Biochemist: The target is an AsnC family protein from Pelagicoccus mobilis: MAMKPQDIVVALKLLLVGEKGGSYAVLASELGMSASEVHAAVKRLREGRLVPAEGMRVARQPFRNFLVSGVAHVFPAKEGAPARGIATAWGAPVLKGQFGGNSQDVPVWPDGDGNSRGPSVEPLYRSVPVAARMDPELYDCLALVDTVRLGRARERKVAIEKLDERILSNG

The starting antibody Fv, numbered sequentially along each chain: VH: EVQLVQSGAEVKKPGSSVKVSCKASGYSFTDSFFHWVRQAPGQSLEWIGYIDPSDGDTDYNQKFKNRATLTVDNPTNTAYMELSSLRSEDTAFYYCVNEEDFNYYWGQGTLVTVSS VL: DIQLTQSPSTLSASVGDRVTITCRASESISVNGKNVITWFQQKPGKAPKLLMYAANILGSGVPSRFSGSGSGTEFTLTISSLQPDDFATYYCQQLVSLPFSFGQGTKVEVK

A model of the two together, with the target as the first chain:
Amino acid sequence: MAMKPQDIVVALKLLLVGEKGGSYAVLASELGMSASEVHAAVKRLREGRLVPAEGMRVARQPFRNFLVSGVAHVFPAKEGAPARGIATAWGAPVLKGQFGGNSQDVPVWPDGDGNSRGPSVEPLYRSVPVAARMDPELYDCLALVDTVRLGRARERKVAIEKLDERILSNG
Amino acid sequence: EVQLVQSGAEVKKPGSSVKVSCKASGYSFTDSFFHWVRQAPGQSLEWIGYIDPSDGDTDYNQKFKNRATLTVDNPTNTAYMELSSLRSEDTAFYYCVNEEDFNYYWGQGTLVTVSS
Amino acid sequence: DIQLTQSPSTLSASVGDRVTITCRASESISVNGKNVITWFQQKPGKAPKLLMYAANILGSGVPSRFSGSGSGTEFTLTISSLQPDDFATYYCQQLVSLPFSFGQGTKVEVK
Repeated sequence: MAMKPQDIVVALKLLLVGEKGGSYAVLASELGMSASEVHAAVKRLREGRLVPAEGMRVARQPFRNFLVSGVAHVFPAKEGAPARGIATAWGAPVLKGQFGGNSQDVPVWPDGDGNSRGPSVEPLYRSVPVAARMDPELYDCLALVDTVRLGRARERKVAIEKLDERILSNG
Repeated sequence: EVQLVQSGAEVKKPGSSVKVSCKASGYSFTDSFFHWVRQAPGQSLEWIGYIDPSDGDTDYNQKFKNRATLTVDNPTNTAYMELSSLRSEDTAFYYCVNEEDFNYYWGQGTLVTVSS
Repeated sequence: DIQLTQSPSTLSASVGDRVTITCRASESISVNGKNVITWFQQKPGKAPKLLMYAANILGSGVPSRFSGSGSGTEFTLTISSLQPDDFATYYCQQLVSLPFSFGQGTKVEVK
């Protein structure tokens, strides 16, 4: 089975919660995804060798390599018209202050309850705005991944450094 | 609103096969998972498996893995369940269930009777 | 496989009664203290209908007299004041691991 963009969302969540939070029902609730979709995503991650055949532990180095070298080519960011939404990429809190102060016109996931405005970006999965609201650490990771998908050399380099801190920190 | 219409009741002999259809309307067929669940008369619900219409991915209750086959026909928005090597214990109502995020839509059920 | 056992199997009640149905899992299925049981209602001759999911979230159009609770291995569905429309069979389901198993059901009958 071919990897899908939502599998990245599931893998990031698994990395953050560890095996204690590995229940399909709990992951589904916290990601705003159905239990069947989470189950199918884990199966695809196992086929891709990003999760081992037993357990739910993310293979950190292989996953990091995919995010850094692969994700922008396999799941390129789609940009759309300006919208209101939740800031992602270099507009998100995890990167605020890295490229200047209060930037106007930052990339957003469209969301009527969002507090930012700028070019719309299609999220990796339709539930990403909901999942990011529920989990600030996941939000940080998703915004960093979007920066790799969208950013130029400088933005990508900073995002990769922060992803390495989160993915490889216990190395 | 998703509506699911299943094929009609069937009477089968032991050892034969049955194929139940489930036609969906009201949504994009490929945006959701289909489950199959059965209920013997007066008994509890039993999960058979799921299929993802977007890529044909399936998974099964191990009890049925060698006898049940789930398929979809995207052009007609129809899901199918085939159960082979039928026994009297397979007499049940068979339901298709559409799972879209946290919404569950059930077909009307198809009675399959297995008798000699 | 996770087995779900409901109690009681049959319950006789009158309109206005408070009804409690228990679903017990063969192993702990709570994570972070969350109620992970899904509940369905089935009337005779009809397909089941979603009642409650994701801990205590009511399905579309489900009245507020229905509530759920529990953690670990024991989960409950409560009907605060039974109405004529509530005489039915209730099933719990777990979505923790395959197979996505159901409880054996609890029939709520008129007394």

Structural biologist: None of these binders has been made or tested; all structures and binding effects are predictions.

Biochemist: Heavy Y50 lies against target S36 and H39, hydrogen-bonding to the histidine. Would Y50Q be expected to bind less well than the starting design?

Structural biologist: Yes, weaker binding is predicted. Glutamine hydrogen-bonds to S36 but loses H39, and heavy E99 slips off target S34. The ring probably fills this space better.

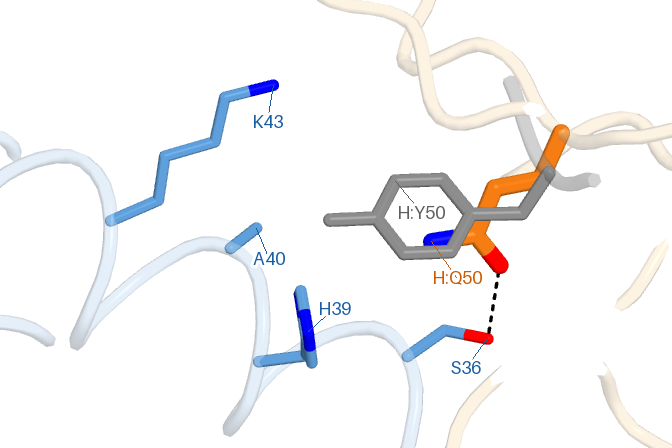
Heavy Y50Q near target S36, H39, A40 and K43, with the old side chain gray, the new orange and the target blue. Throughout, dashed lines are the polar contacts of just the one model drawn; the text follows the consensus of the predictions, so the two can differ.

Biochemist: Heavy F33 covers target S36, E37 and A40; light L95 touches target A35 and pairs backbones with A25. Is heavy F33L with light L95G worse than the incumbent?

Structural biologist: Yes, it is predicted to be far worse, with no reliable binding arrangement. Both mutations remove hydrophobic bulk, and either could be responsible.

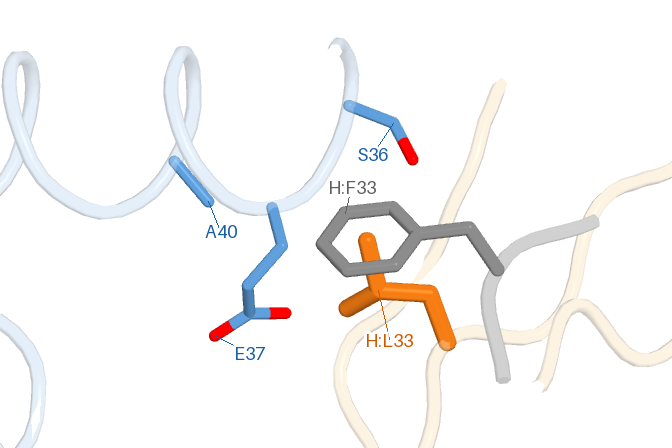
Heavy F33L beside target S36, E37 and A40.

Biochemist: Heavy D59 touches target H39 and forms a salt bridge with K43, while heavy F102 rests on target G32 and M33. Do heavy F33R, D59N and F102N together improve or spoil predicted binding?

Structural biologist: They are expected to spoil it badly. The complex cannot be placed with confidence, perhaps because aromatic surface and a charge pair disappear together.

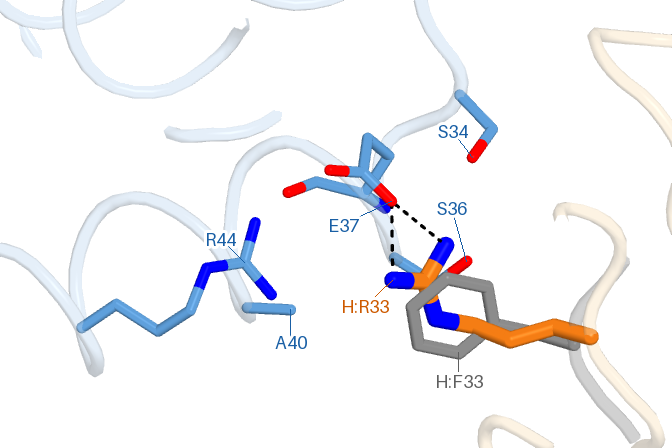
Heavy F33R among target S34, S36, E37, A40 and R44.

Biochemist: Heavy T58 makes a backbone hydrogen bond to target K43; heavy E99 touches target S34 and hydrogen-bonds to S36. Which way does computed affinity move with heavy Y50N, T58E and E99L?

Structural biologist: Sharply downward, in the prediction, and the docking becomes uncertain. Changing both Y50 and E99 may strip support from around target S36.

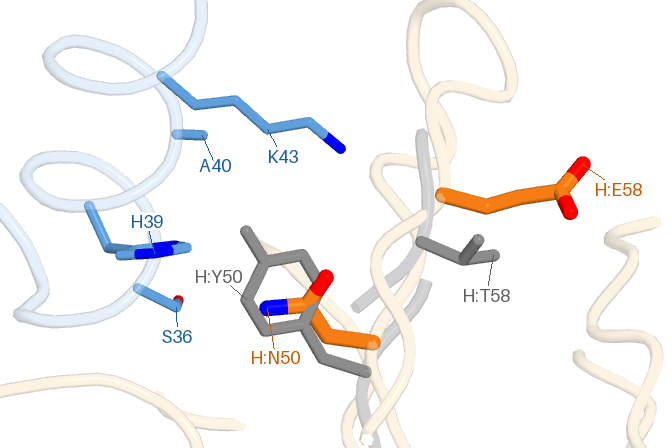
Heavy Y50N and T58E near target S36, H39, A40 and K43.

Biochemist: Heavy F34 has no persistent contact with the target. Tell me what F34Y does to modelled affinity.

Structural biologist: It raises predicted affinity, and this mutant becomes the incumbent. Tyrosine makes no lasting contact either, so any benefit is presumably indirect, perhaps through neighboring heavy F33 and H35.

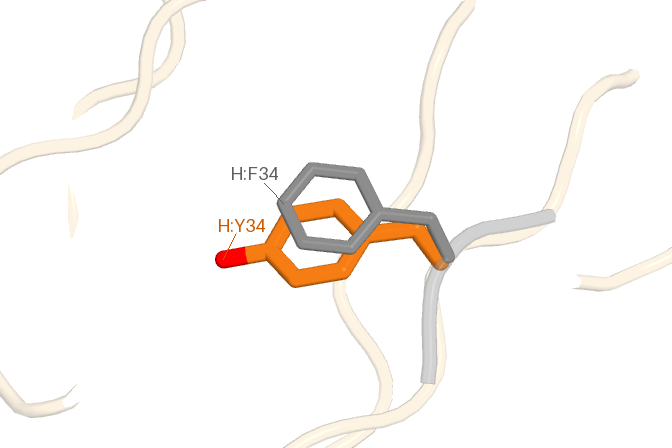
Heavy F34Y, with no target residue close enough to draw.

Biochemist: Heavy S28 makes no regular contact, light V36 touches target A25, and light V96 touches target S23 and pairs backbones with Y24. Is heavy S28T with light V36L and V96L predicted to bind less well?

Structural biologist: Yes, much weaker binding is expected. T28 remains uninvolved, both leucines meet target A25, and L96 gains a backbone hydrogen bond to target H39. Hydrogen bonds from light L95 to A25 and heavy Y50 to H39 vanish. The extra bulk may disturb the fit.

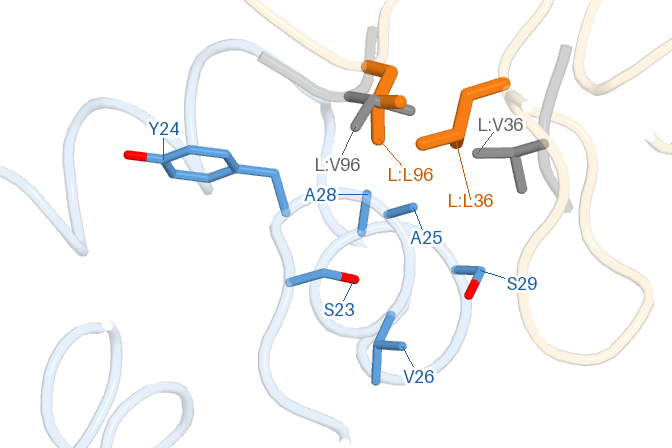
Light V96L and V36L near target S23, Y24, A25, V26, A28 and S29.

Biochemist: Heavy S54 hydrogen-bonds to target K4. Is S54W worse than the incumbent?

Structural biologist: Yes, far worse by prediction, and no dependable complex emerges. Tryptophan removes the hydroxyl and probably crowds a lysine also held by heavy D52 and D55.

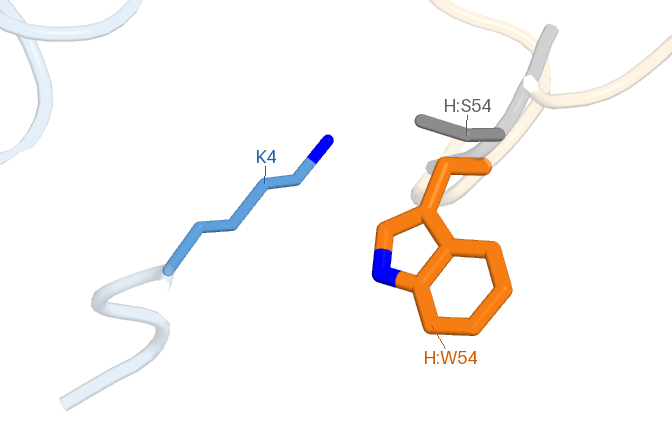
Heavy S54W beside target K4.

Biochemist: Heavy D101 forms a salt bridge with target R126. Does D101F tend to improve or spoil modelled binding?

Structural biologist: It is predicted to spoil it. The new ring takes over target G32 and M33 from heavy F102, while heavy D31 picks up R126. Contacts mostly change hands, so they don't clearly explain the decline.

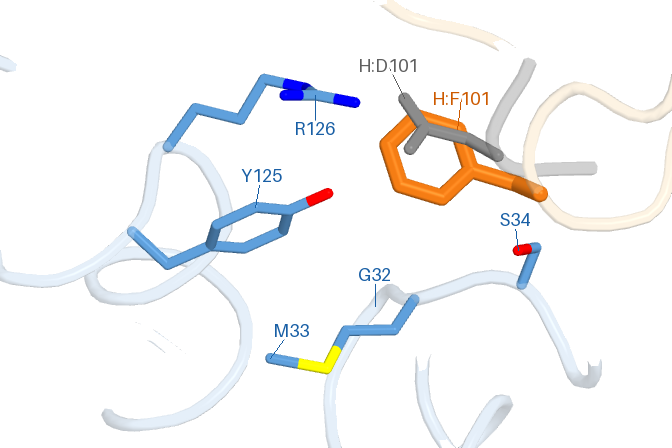
Heavy D101F near target G32, M33, S34, Y125 and R126.

Biochemist: Heavy D55 forms a salt bridge with target K4. Where does predicted affinity go with heavy D55G and E99M plus light L95K?

Structural biologist: Steeply downward, as modelled, without a trustworthy docking. Plausibly, losing the acids facing target K4 and S36 hurts, as might a charge beside nonpolar target A25 and A35.

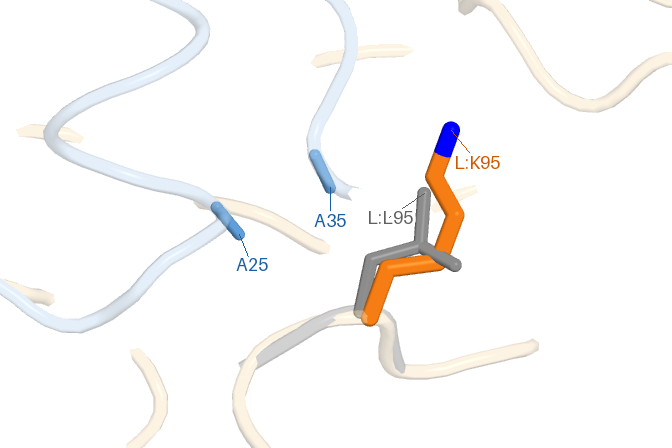
Light L95K near target A25 and A35, with the mutant laid onto the earlier design's pose.

Biochemist: Heavy H35 hydrogen-bonds to target S36, and light V36 touches target A25. What do heavy H35T and light V36A do to computed affinity?

Structural biologist: They leave predicted affinity about unchanged, so the incumbent stays. T35 only grazes target S36, and light A36 skims target S23, A25 and V26. Heavy D101 loses target R126, but new contacts may compensate, including heavy E99 hydrogen-bonding to target S34.

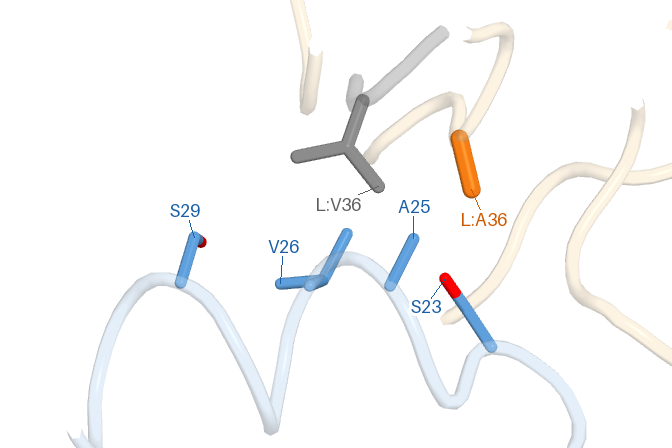
Light V36A near target S23, A25, V26 and S29.

Biochemist: Heavy D59 meets target H39 and K43, while heavy E100 has no stable partner on the target. Would D59K with E100Q be expected to bind less well?

Structural biologist: Yes, far weaker binding is predicted. The binder shifts, K59 hardly reaches K43, Q100 stays uninvolved, and heavy Y50 loses H39. Repulsion between the lysines is a likely contributor.

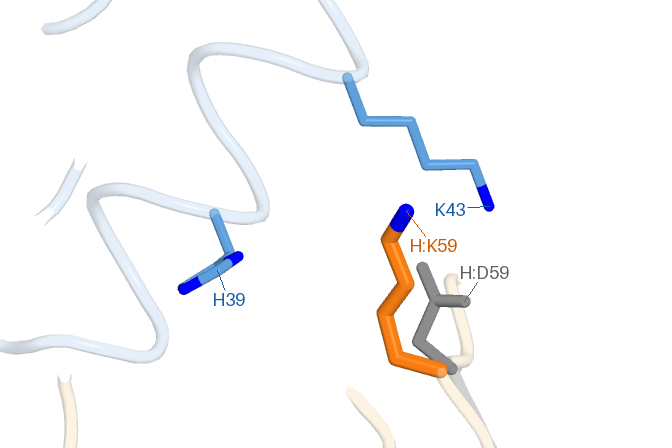
Heavy D59K beside target H39 and K43.

Biochemist: Light V31 sits against target G22, S23 and V26, and light F100 brushes target S36. Is light V31Y with light F100L and heavy Y50K worse?

Structural biologist: Yes, it is computed to be much worse. The binder moves: Y31 lands on target S29, E30, G32 and M134, L100 grazes A35, and K50 keeps S36 but not H39. The bulky tyrosine or the lost rings could drive the shift.

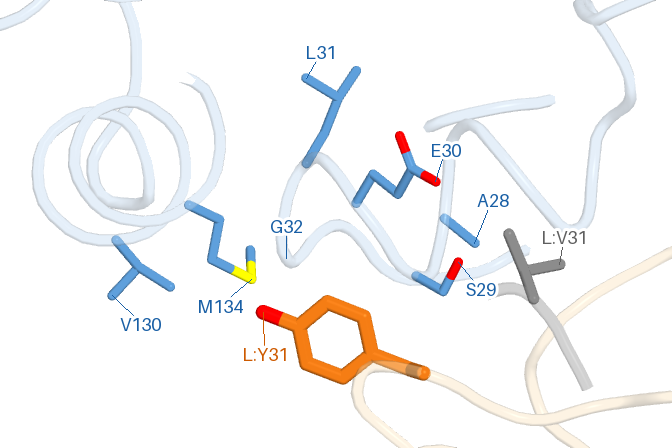
Light V31Y near target A28, S29, E30, L31, G32, V130 and M134, with the old binder laid onto the new pose.

Biochemist: Light V31 and V96 both touch target S23, and V96 pairs backbones with Y24. Do V31S and V96E together improve or spoil modelled binding?

Structural biologist: They are predicted to improve it, and both are carried forward. S31 only skims target S23 and V26, E96 keeps S23 and hydrogen-bonds to the Y24 backbone, and light F100 gains target H39. A carboxylate may suit the exposed backbone amides where this helix begins, though neither mutation appears alone.

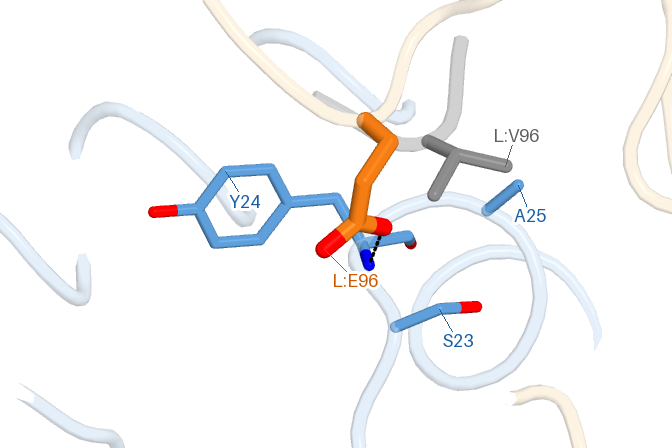
Light V96E beside target S23, Y24 and A25.

Biochemist: Heavy D52 pairs with target K4 but lies near acidic E37; heavy D57 touches target M1 and pairs with K43. Which way does computed affinity move with heavy Y50F, D52S and D57H?

Structural biologist: Well downward, the prediction says. F50 keeps target S36 but loses H39, S52 scarcely reaches K4, and H57 lies against A40 and K43. Losing these salt bridges probably outweighs any relief of repulsion from E37.

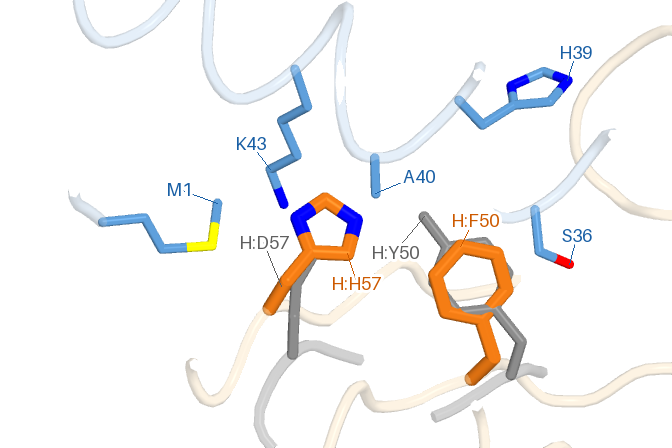
Heavy D57H and Y50F near target M1, S36, H39, A40 and K43.

Biochemist: Heavy F102 now covers target A28, S29, G32 and M33, heavy Y104 makes no sustained contact, and light A55 grazes target S29. Tell me what heavy F102I and Y104F with light A55K do to modelled affinity.

Structural biologist: They raise predicted affinity, and all are kept. I102 touches only S29, and F104 stays uninvolved. K55 lies against target V26 and forms a salt bridge with E30, while light Y53 hydrogen-bonds to the target A25 backbone. These gains may outweigh heavy D101 losing target R126, though credit cannot be divided.

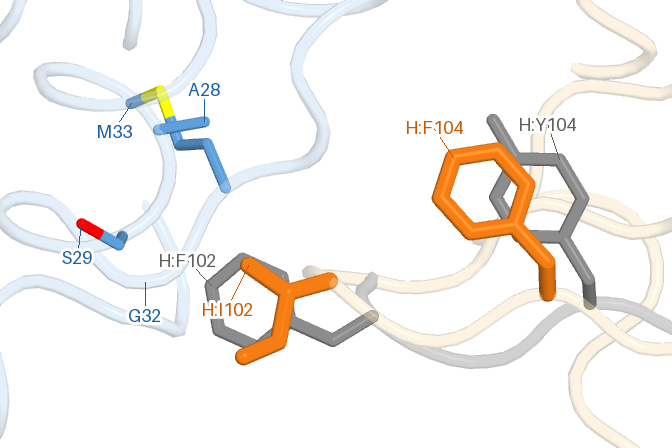
Heavy F102I and Y104F near target A28, S29, G32 and M33.

Biochemist: Which design is best overall?

Structural biologist: That last mutant, carrying heavy F34Y, F102I and Y104F with light V31S, A55K and V96E. It has a confidently modelled interface and is predicted to bind far better than the start: VH: EVQLVQSGAEVKKPGSSVKVSCKASGYSFTDSFYHWVRQAPGQSLEWIGYIDPSDGDTDYNQKFKNRATLTVDNPTNTAYMELSSLRSEDTAFYYCVNEEDINFYWGQGTLVTVSS VL: DIQLTQSPSTLSASVGDRVTITCRASESISSNGKNVITWFQQKPGKAPKLLMYAKNILGSGVPSRFSGSGSGTEFTLTISSLQPDDFATYYCQQLESLPFSFGQGTKVEVK

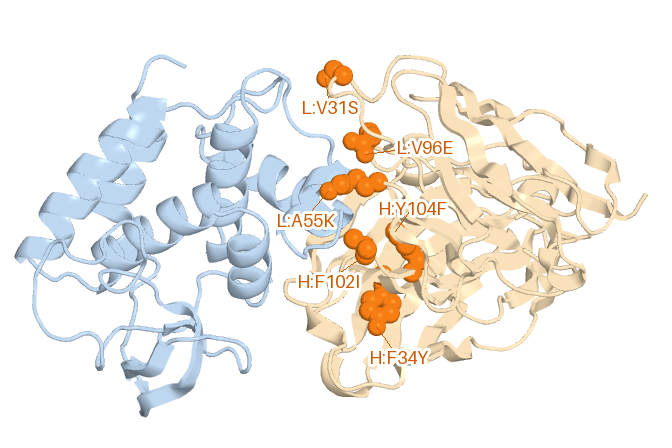
The final complex, target pale blue and binder pale orange, with side chains that differ from the start as orange spheres.

Biochemist: What does this target want from a binder?

Structural biologist: The predictions favor acids facing its basic residues: heavy D52 and D55 at K4, helped by small, polar S54; heavy D57 and D59 at K43; and heavy D31 at R126. Around target S36, they favor the rings of heavy F33 and Y50, hydrogen bonding from heavy E99, and tyrosine nearby at heavy 34.

On the light chain, they favor E96 at the target's Y24 and A25 backbone, K34 and K55 facing target E30, and hydrophobic contact from Y53 and L95 at target A25 and from L98 and F100 at target H39.

They disfavor tryptophan at heavy 54, phenylalanine at heavy 101 and glutamine at heavy 50. Removing the acids facing K4 or K43, or enlarging light 31 or 36, also looks risky, though that evidence comes only from combined mutations.